Reshaping an antibody against Metallopeptidase ImmA

The target is Metallopeptidase ImmA: MDIKEFVLNITEKHGTTNPFEIAKNKEIIVLYEDLGNTLGFYNTYKRIKFIHINNQIDETTQRFVCAHELGHAVLHPKANTPFLRNQTFFSVDRLEIEANTFAVELLLTDEMIATYEDTRLSIQEVAEIYGVPGGFARLKTYKNN

The starting antibody Fv, numbered sequentially along each chain, is: VH: QVQLQESGPGLVKPSETLSLTCTVSGFSVNKFYRHWVRQAPGKGLEWLGVINPFGSTNYNTPFTSRLTISVDTSKNQFSLKLSSVTAADTAVYYCARGLRSYIDHWGQGTLVTVSS VL: EIVLTQSPDFQSVTPKEKVTITCRASQSVSNYLHWYQQKPDQSPKLLIKHVSESLSGIPSRFSGSGSGTDFTLTINSLEAEDAATYYCQQSDGYPLTFGQGTKLEIK

Predicted starting complex, target first:
């Protein structure tokens, strides 16, 4: 599955790249709670989809977590895998890599990256501006038209 | 080249509002994290707060009731207002540009003295 | 709030010597630790980001190391222009915090 194409289709359908707005349009309930070392998780209870976000992290990180869990909601609806604070570049779990790729493609579009071309910032630095951990920048896929 | 320049009154009376403007060039003010940091004479750096590219603010705990950071995109400027100042607010004030984690460009700093 | 404690507060150093400045965090900050140099009457300048990543234009004599709670800035073969105050800063959480500073003077 081409995750970038999937994200572009979702963005067009909902008219936004905002993961909270997309979740609302898909009737996914977003909850905030103290999750300790867990950044967030996705689950289903009584046929309702939930995204749980740690309320102890800043809003920029919460935005990335929301996008990551939205990736699970749309790509892996039956998954229930916690997103841990220490789960970074070293994850080899296919479902987590796919959720991170979904989040990166949603939050860090080719258009956003292009607006920083004259700044000489690295893609990792641009990712950090948008709340994407710099190591996840390698998940970004580029397409020539 | 990236440049940041603070401007505003150098003297503010106690109980009044300290107001500073940072004028930036070489980048769009909305594309970066915009910080305010201060340094009391002879003392260390104190982070005051930030406004991020999404318009959200984070203020250091002692300042949450007194500090406002705002942006004027049409002028490529961002501003600081610190209400109810006392002599303890006398410091050099820096505006700064950053990424999420660190500050990569600093203004020259402007001394603001709080005195009757 | 994450407290950063630097050591020493002050050091008088001979040119060409190696200088080590430490920064200890009150809790783990992972690799979200950065170093700044502030020369007298100047604005701070970013030296090292993410523990050990040098910025373009920073002399190679500056290096950083450490992880978790204990971090070190090293100046190999100190030069006269390195007389300054050095600050560590963490970005693991808000509020962003700085160490109290380490002032280096030349003998």

Every structure and binding outcome here is a prediction, and nothing has been measured.

Does pairing heavy-chain P53L and S56F qualify as an improvement? It qualifies; predicted binding goes up. P53 only grazes the target's I129, whereas leucine rests against both I129 and Y130. At position 56, a hydrogen bond to target E59 gives way to a ring lying against E59 and T60. Heavy-chain K31 and Y33 each lose a hydrogen bond, and R100 leaves target T60. The added nonpolar surface probably outweighs these losses, though neither swap can be credited alone. This mutant becomes the working design.

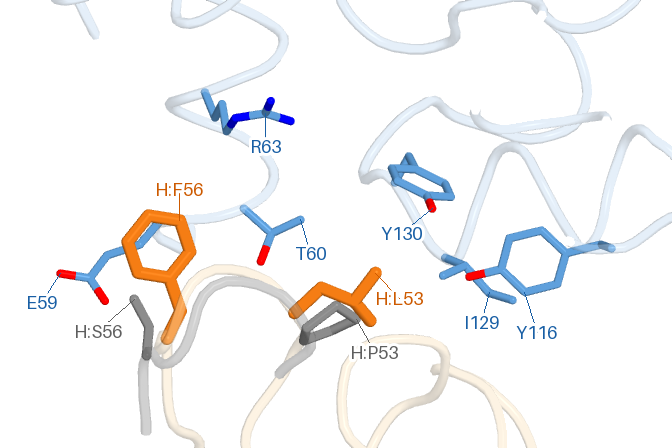
Heavy-chain P53L and S56F, with old side chains in gray, new ones in orange, and target residues including E59, T60, I129 and Y130 in blue. Here and below, any dashes link polar atoms that lie close in one sampled model; the text counts only contacts that most of the models share.

Is binding better after heavy-chain F56L, or not? Not; it is predicted to be far worse. Leucine still meets target E59 but no longer reaches T60. Being hydrophobic seems insufficient here without the ring's breadth, and F56 stays.

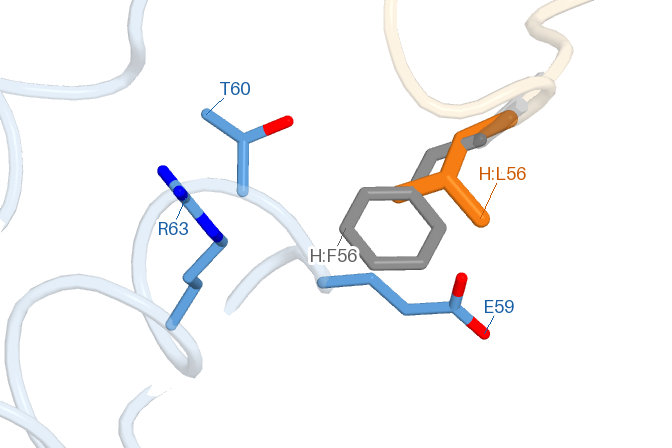
Heavy-chain F56L beside target E59, T60 and R63.

Do heavy-chain K31L and L53F together tend to improve or spoil binding? They are predicted to spoil it badly. L31 keeps lysine's contacts with target Y116 and adds T115, while F53 touches target I129 and Y130 as leucine does. Heavy-chain Y33 and R100 gain hydrogen bonds, although F56 slips off target T60. These contacts do not readily explain so large a drop, and both swaps are discarded.

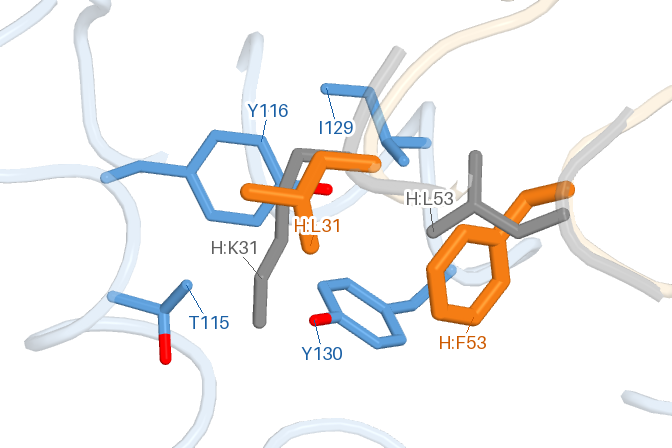
Heavy-chain K31L and L53F with target T115, Y116, I129 and Y130.

How do heavy-chain K31P and L99S alter the interaction? The modelled interaction is greatly diminished, with no reliable bound arrangement. In the working design, K31 makes a backbone hydrogen bond to target Y116, and L99 nestles against target L121, E125 and I129. Proline may distort its loop, and serine is probably too small and polar to replace leucine. Either could be responsible, and neither is kept.

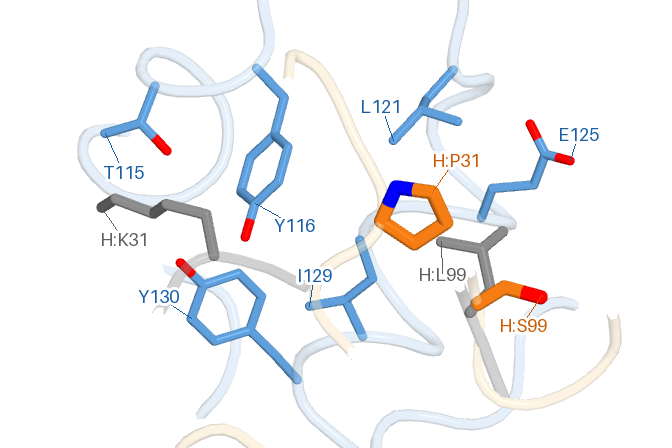
Heavy-chain K31P and L99S laid onto the earlier pose, near target Y116, L121, E125 and I129.

If only gains in binding count, does heavy-chain Y33L qualify? It does; computed binding rises. Both side chains lean on target I129, so the contacts offer no clear reason. Tyrosine's original hydrogen bonds are already absent from the working design, and a smaller, wholly nonpolar residue may simply fit better beside isoleucine. L33 is carried forward.

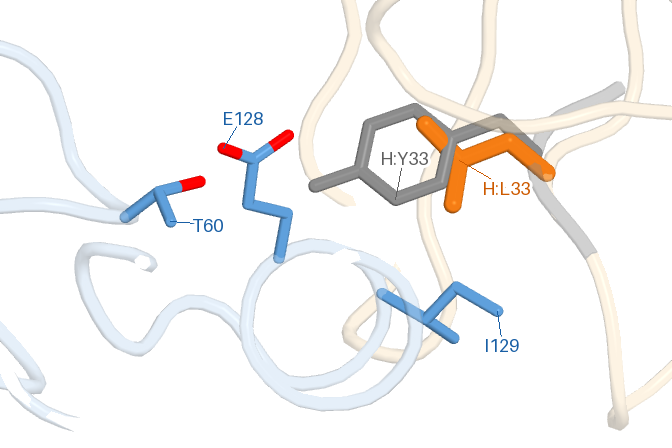
Heavy-chain Y33L among target T60, E128 and I129.

Is binding better after heavy-chain S101N? No, the prediction is worse. Serine only brushes target E128, while asparagine forms a hydrogen bond with it. That bond may not repay the cost of pulling water away from two polar groups, and S101 remains.

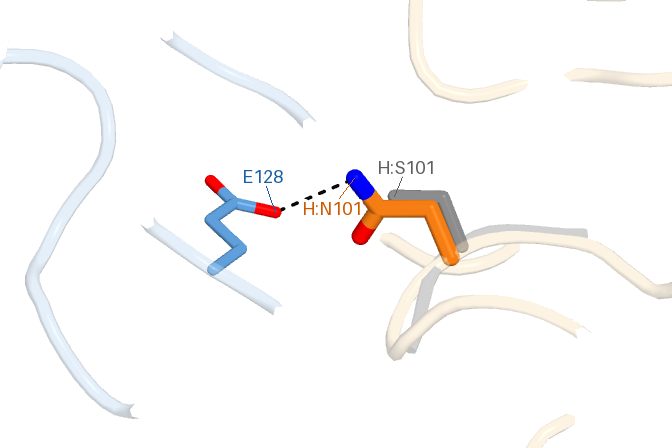
Heavy-chain S101N next to target E128.

Does combining heavy-chain F54E with light-chain S56W improve or spoil binding? It spoils predicted binding severely, leaving the antibody's placement uncertain. Heavy-chain F54 normally lies against target R63 and Y130, and glutamate replaces that aromatic face with a charge. Light-chain S56 scarcely reaches target R120, and tryptophan adds considerable bulk there. The two effects cannot be separated, and the mutant is dropped.

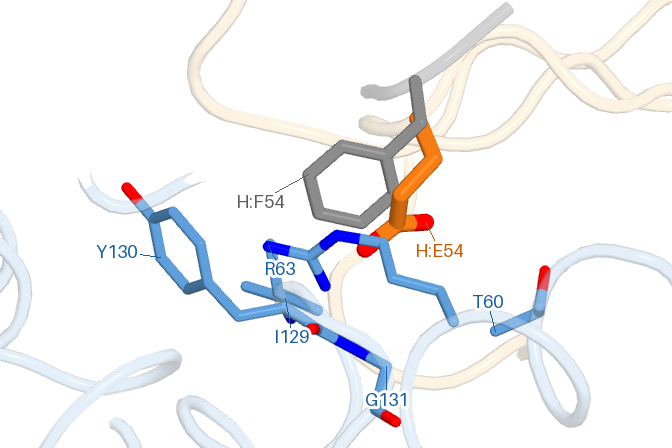
Heavy-chain F54E laid onto the earlier pose, near target T60, R63 and Y130.

What do heavy-chain R34W and R100P do to the interaction? The predicted interaction is enhanced. Neither arginine holds a steady target contact in the working design. P100 now sits against target E128, while W34 still has no lasting contact. Heavy-chain F32 takes over from K31 in making a backbone hydrogen bond to target Y116 and also reaches T119, and heavy-chain F56 extends to target R63. This suggests that the loops settle differently, through either swap or both. The pair joins the working design.

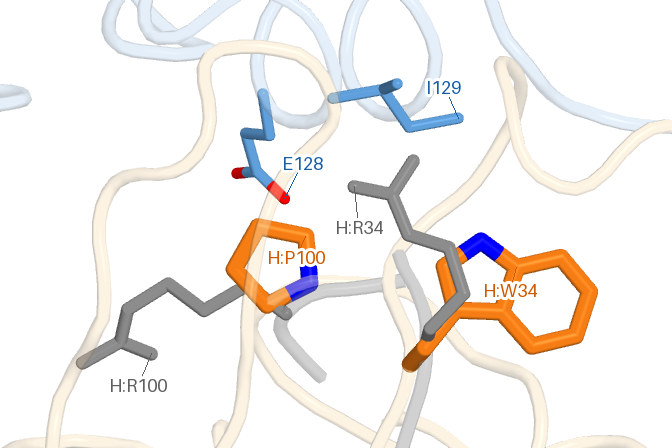
Heavy-chain R34W and R100P, shown with target E128 and I129.

Do heavy-chain L53F and P100K make the cut? They don't; predicted binding falls steeply, and no dependable pose emerges. The mutant enlarges the leucine that fits against target I129 and Y130, and replaces the rigid proline beside target E128 with a flexible lysine. F53 has now appeared in two poor mutants, which casts suspicion on it without isolating it. L53 and P100 stay.

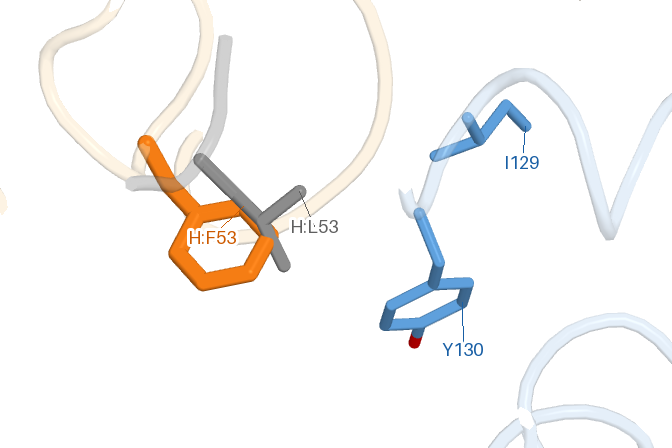
Heavy-chain L53F laid onto the earlier pose, beside target I129 and Y130.

Is binding better with heavy-chain L53Y and F54M, or not? Not; it is computed to be worse. Y53 keeps target Y130 and hydrogen-bonds to R63, but gives up I129. M54 keeps target R63 but loses Y130. Elsewhere, heavy-chain P100 picks up target I129, while heavy-chain N52 loses its hydrogen bond to target T60. The new contacts apparently fail to compensate, so the working design stands.

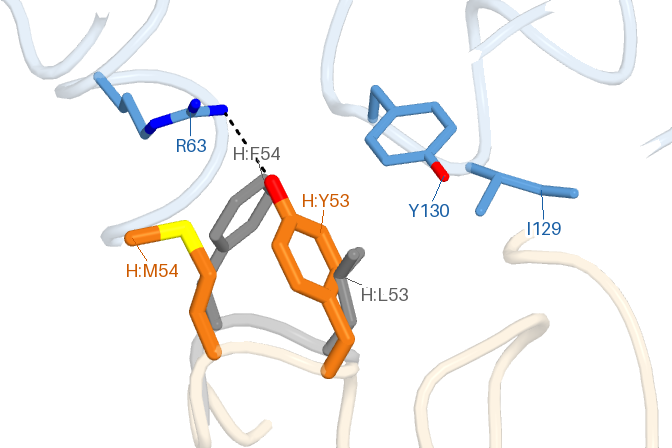
Heavy-chain L53Y and F54M with target R63, I129 and Y130.

Do heavy-chain F54D and L99M tend to help or harm binding? In the prediction, they harm it greatly. D54 forms a salt bridge with target R63, at the expense of the ring's contacts with R63 and Y130. M99 meets the same target residues as leucine, L121, E125 and I129, and heavy-chain P100 gains target I129. Losing the ring looks the likelier cause, although methionine's flexibility could contribute. Neither swap is retained.

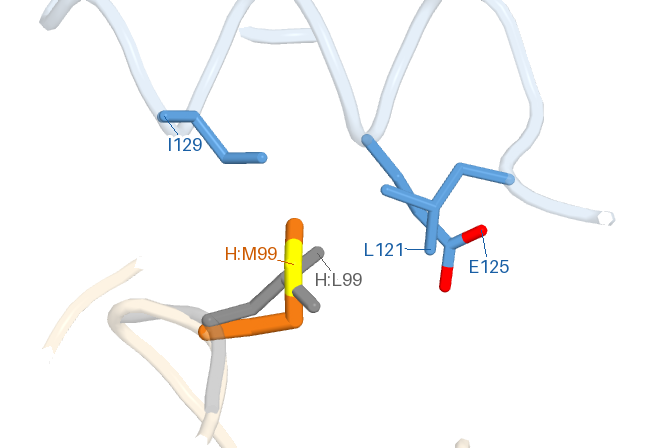
Heavy-chain L99M against target L121, E125 and I129.

How does the interaction change with heavy-chain K31V and F56T? It is predicted to weaken. V31 keeps lysine's contacts with target T115 and Y116 and adds a backbone hydrogen bond to Y116. Heavy-chain F32 loses its own such bond, and its contact with target T119 passes to heavy-chain F27. T56 hydrogen-bonds to target E59 but abandons T60 and R63. That shrinking footprint echoes F56L and may explain the decline. K31 and F56 remain.

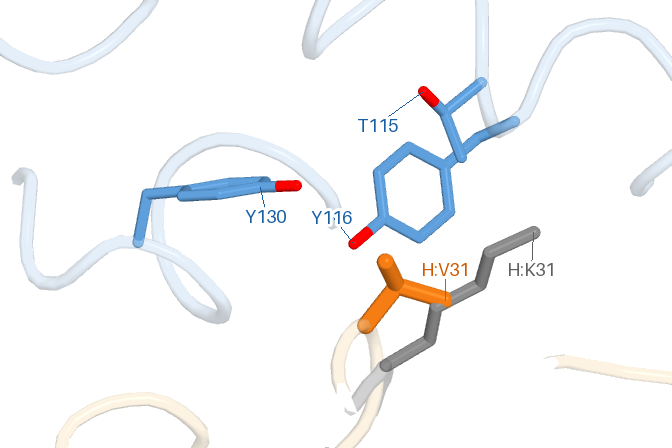
Heavy-chain K31V near target T115, Y116 and Y130.

Does a mutant carrying heavy-chain F32R and L99H earn a place? It doesn't; expected binding drops sharply. F32 normally spans target Y116, T119, L121 and I129, with L99 sharing the last two. Neither replacement holds a steady contact, and the antibody adopts a different pose. This largely nonpolar patch probably accommodates charged or polar groups poorly, and both swaps are set aside.

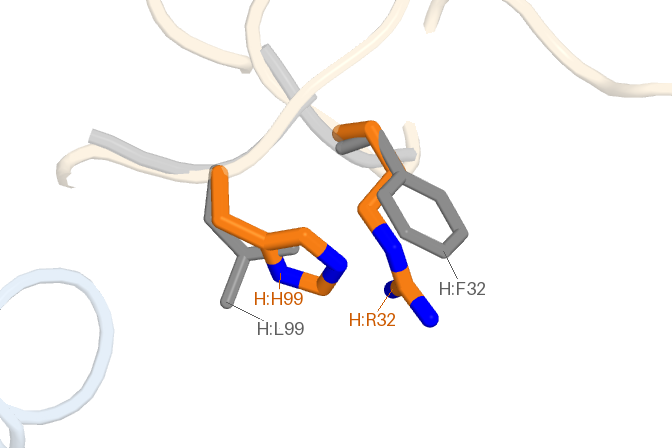
Heavy-chain F32R and L99H, with the old binder laid onto the new pose and no target residue close enough to draw.

Is binding better after light-chain S56D? Not better; the prediction is about unchanged. Serine makes only glancing contact with target R120, while aspartate forms a salt bridge to it. The attraction may be offset by the cost of shedding water, and the working design keeps serine.

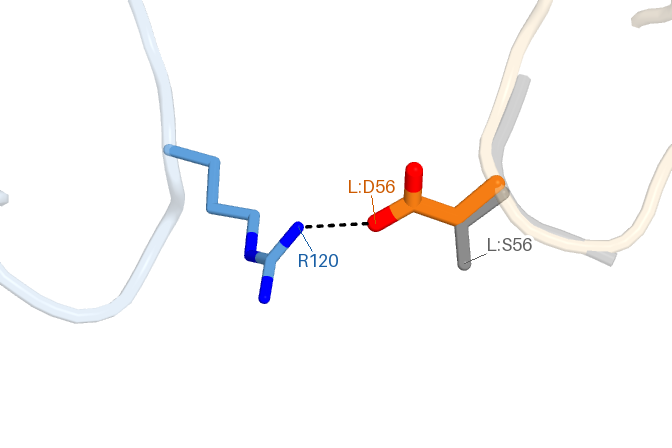
Light-chain S56D beside target R120.

The best design overall carries heavy-chain Y33L, R34W, P53L, S56F and R100P. It is predicted to bind far better than the start, with a confidently modelled interface.

Its sequence is: VH: QVQLQESGPGLVKPSETLSLTCTVSGFSVNKFLWHWVRQAPGKGLEWLGVINLFGFTNYNTPFTSRLTISVDTSKNQFSLKLSSVTAADTAVYYCARGLPSYIDHWGQGTLVTVSS VL: EIVLTQSPDFQSVTPKEKVTITCRASQSVSNYLHWYQQKPDQSPKLLIKHVSESLSGIPSRFSGSGSGTDFTLTINSLEAEDAATYYCQQSDGYPLTFGQGTKLEIK

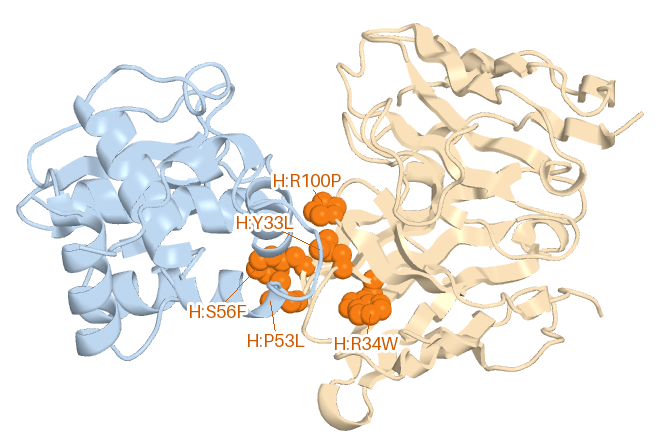
The final complex, with the target in pale blue, the binder in pale orange, and side chains that differ from the start as orange spheres.

The predictions favor a binder that covers the target's Y116, L121, I129 and Y130 with well-fitted nonpolar side chains. On the heavy chain, that means phenylalanine at 32 and 54 and leucine at 33, 53 and 99, plus phenylalanine at 56 across target E59, T60 and R63. Heavy-chain W34 and P100 are favored as a pair. Single swaps support L33 and F56 directly, while the other preferences rest on double mutants. Polar contacts, never themselves swapped, complete the interface: heavy-chain N52 with target T60, and heavy-chain Y102 and light-chain K49 with target E125.

The predictions argue against charged or polar replacements at heavy-chain 32, 54 and 99, aromatic rings at 53, and smaller side chains at 56. They also give little reason to chase an extra hydrogen bond or salt bridge, especially when it costs a well-placed ring.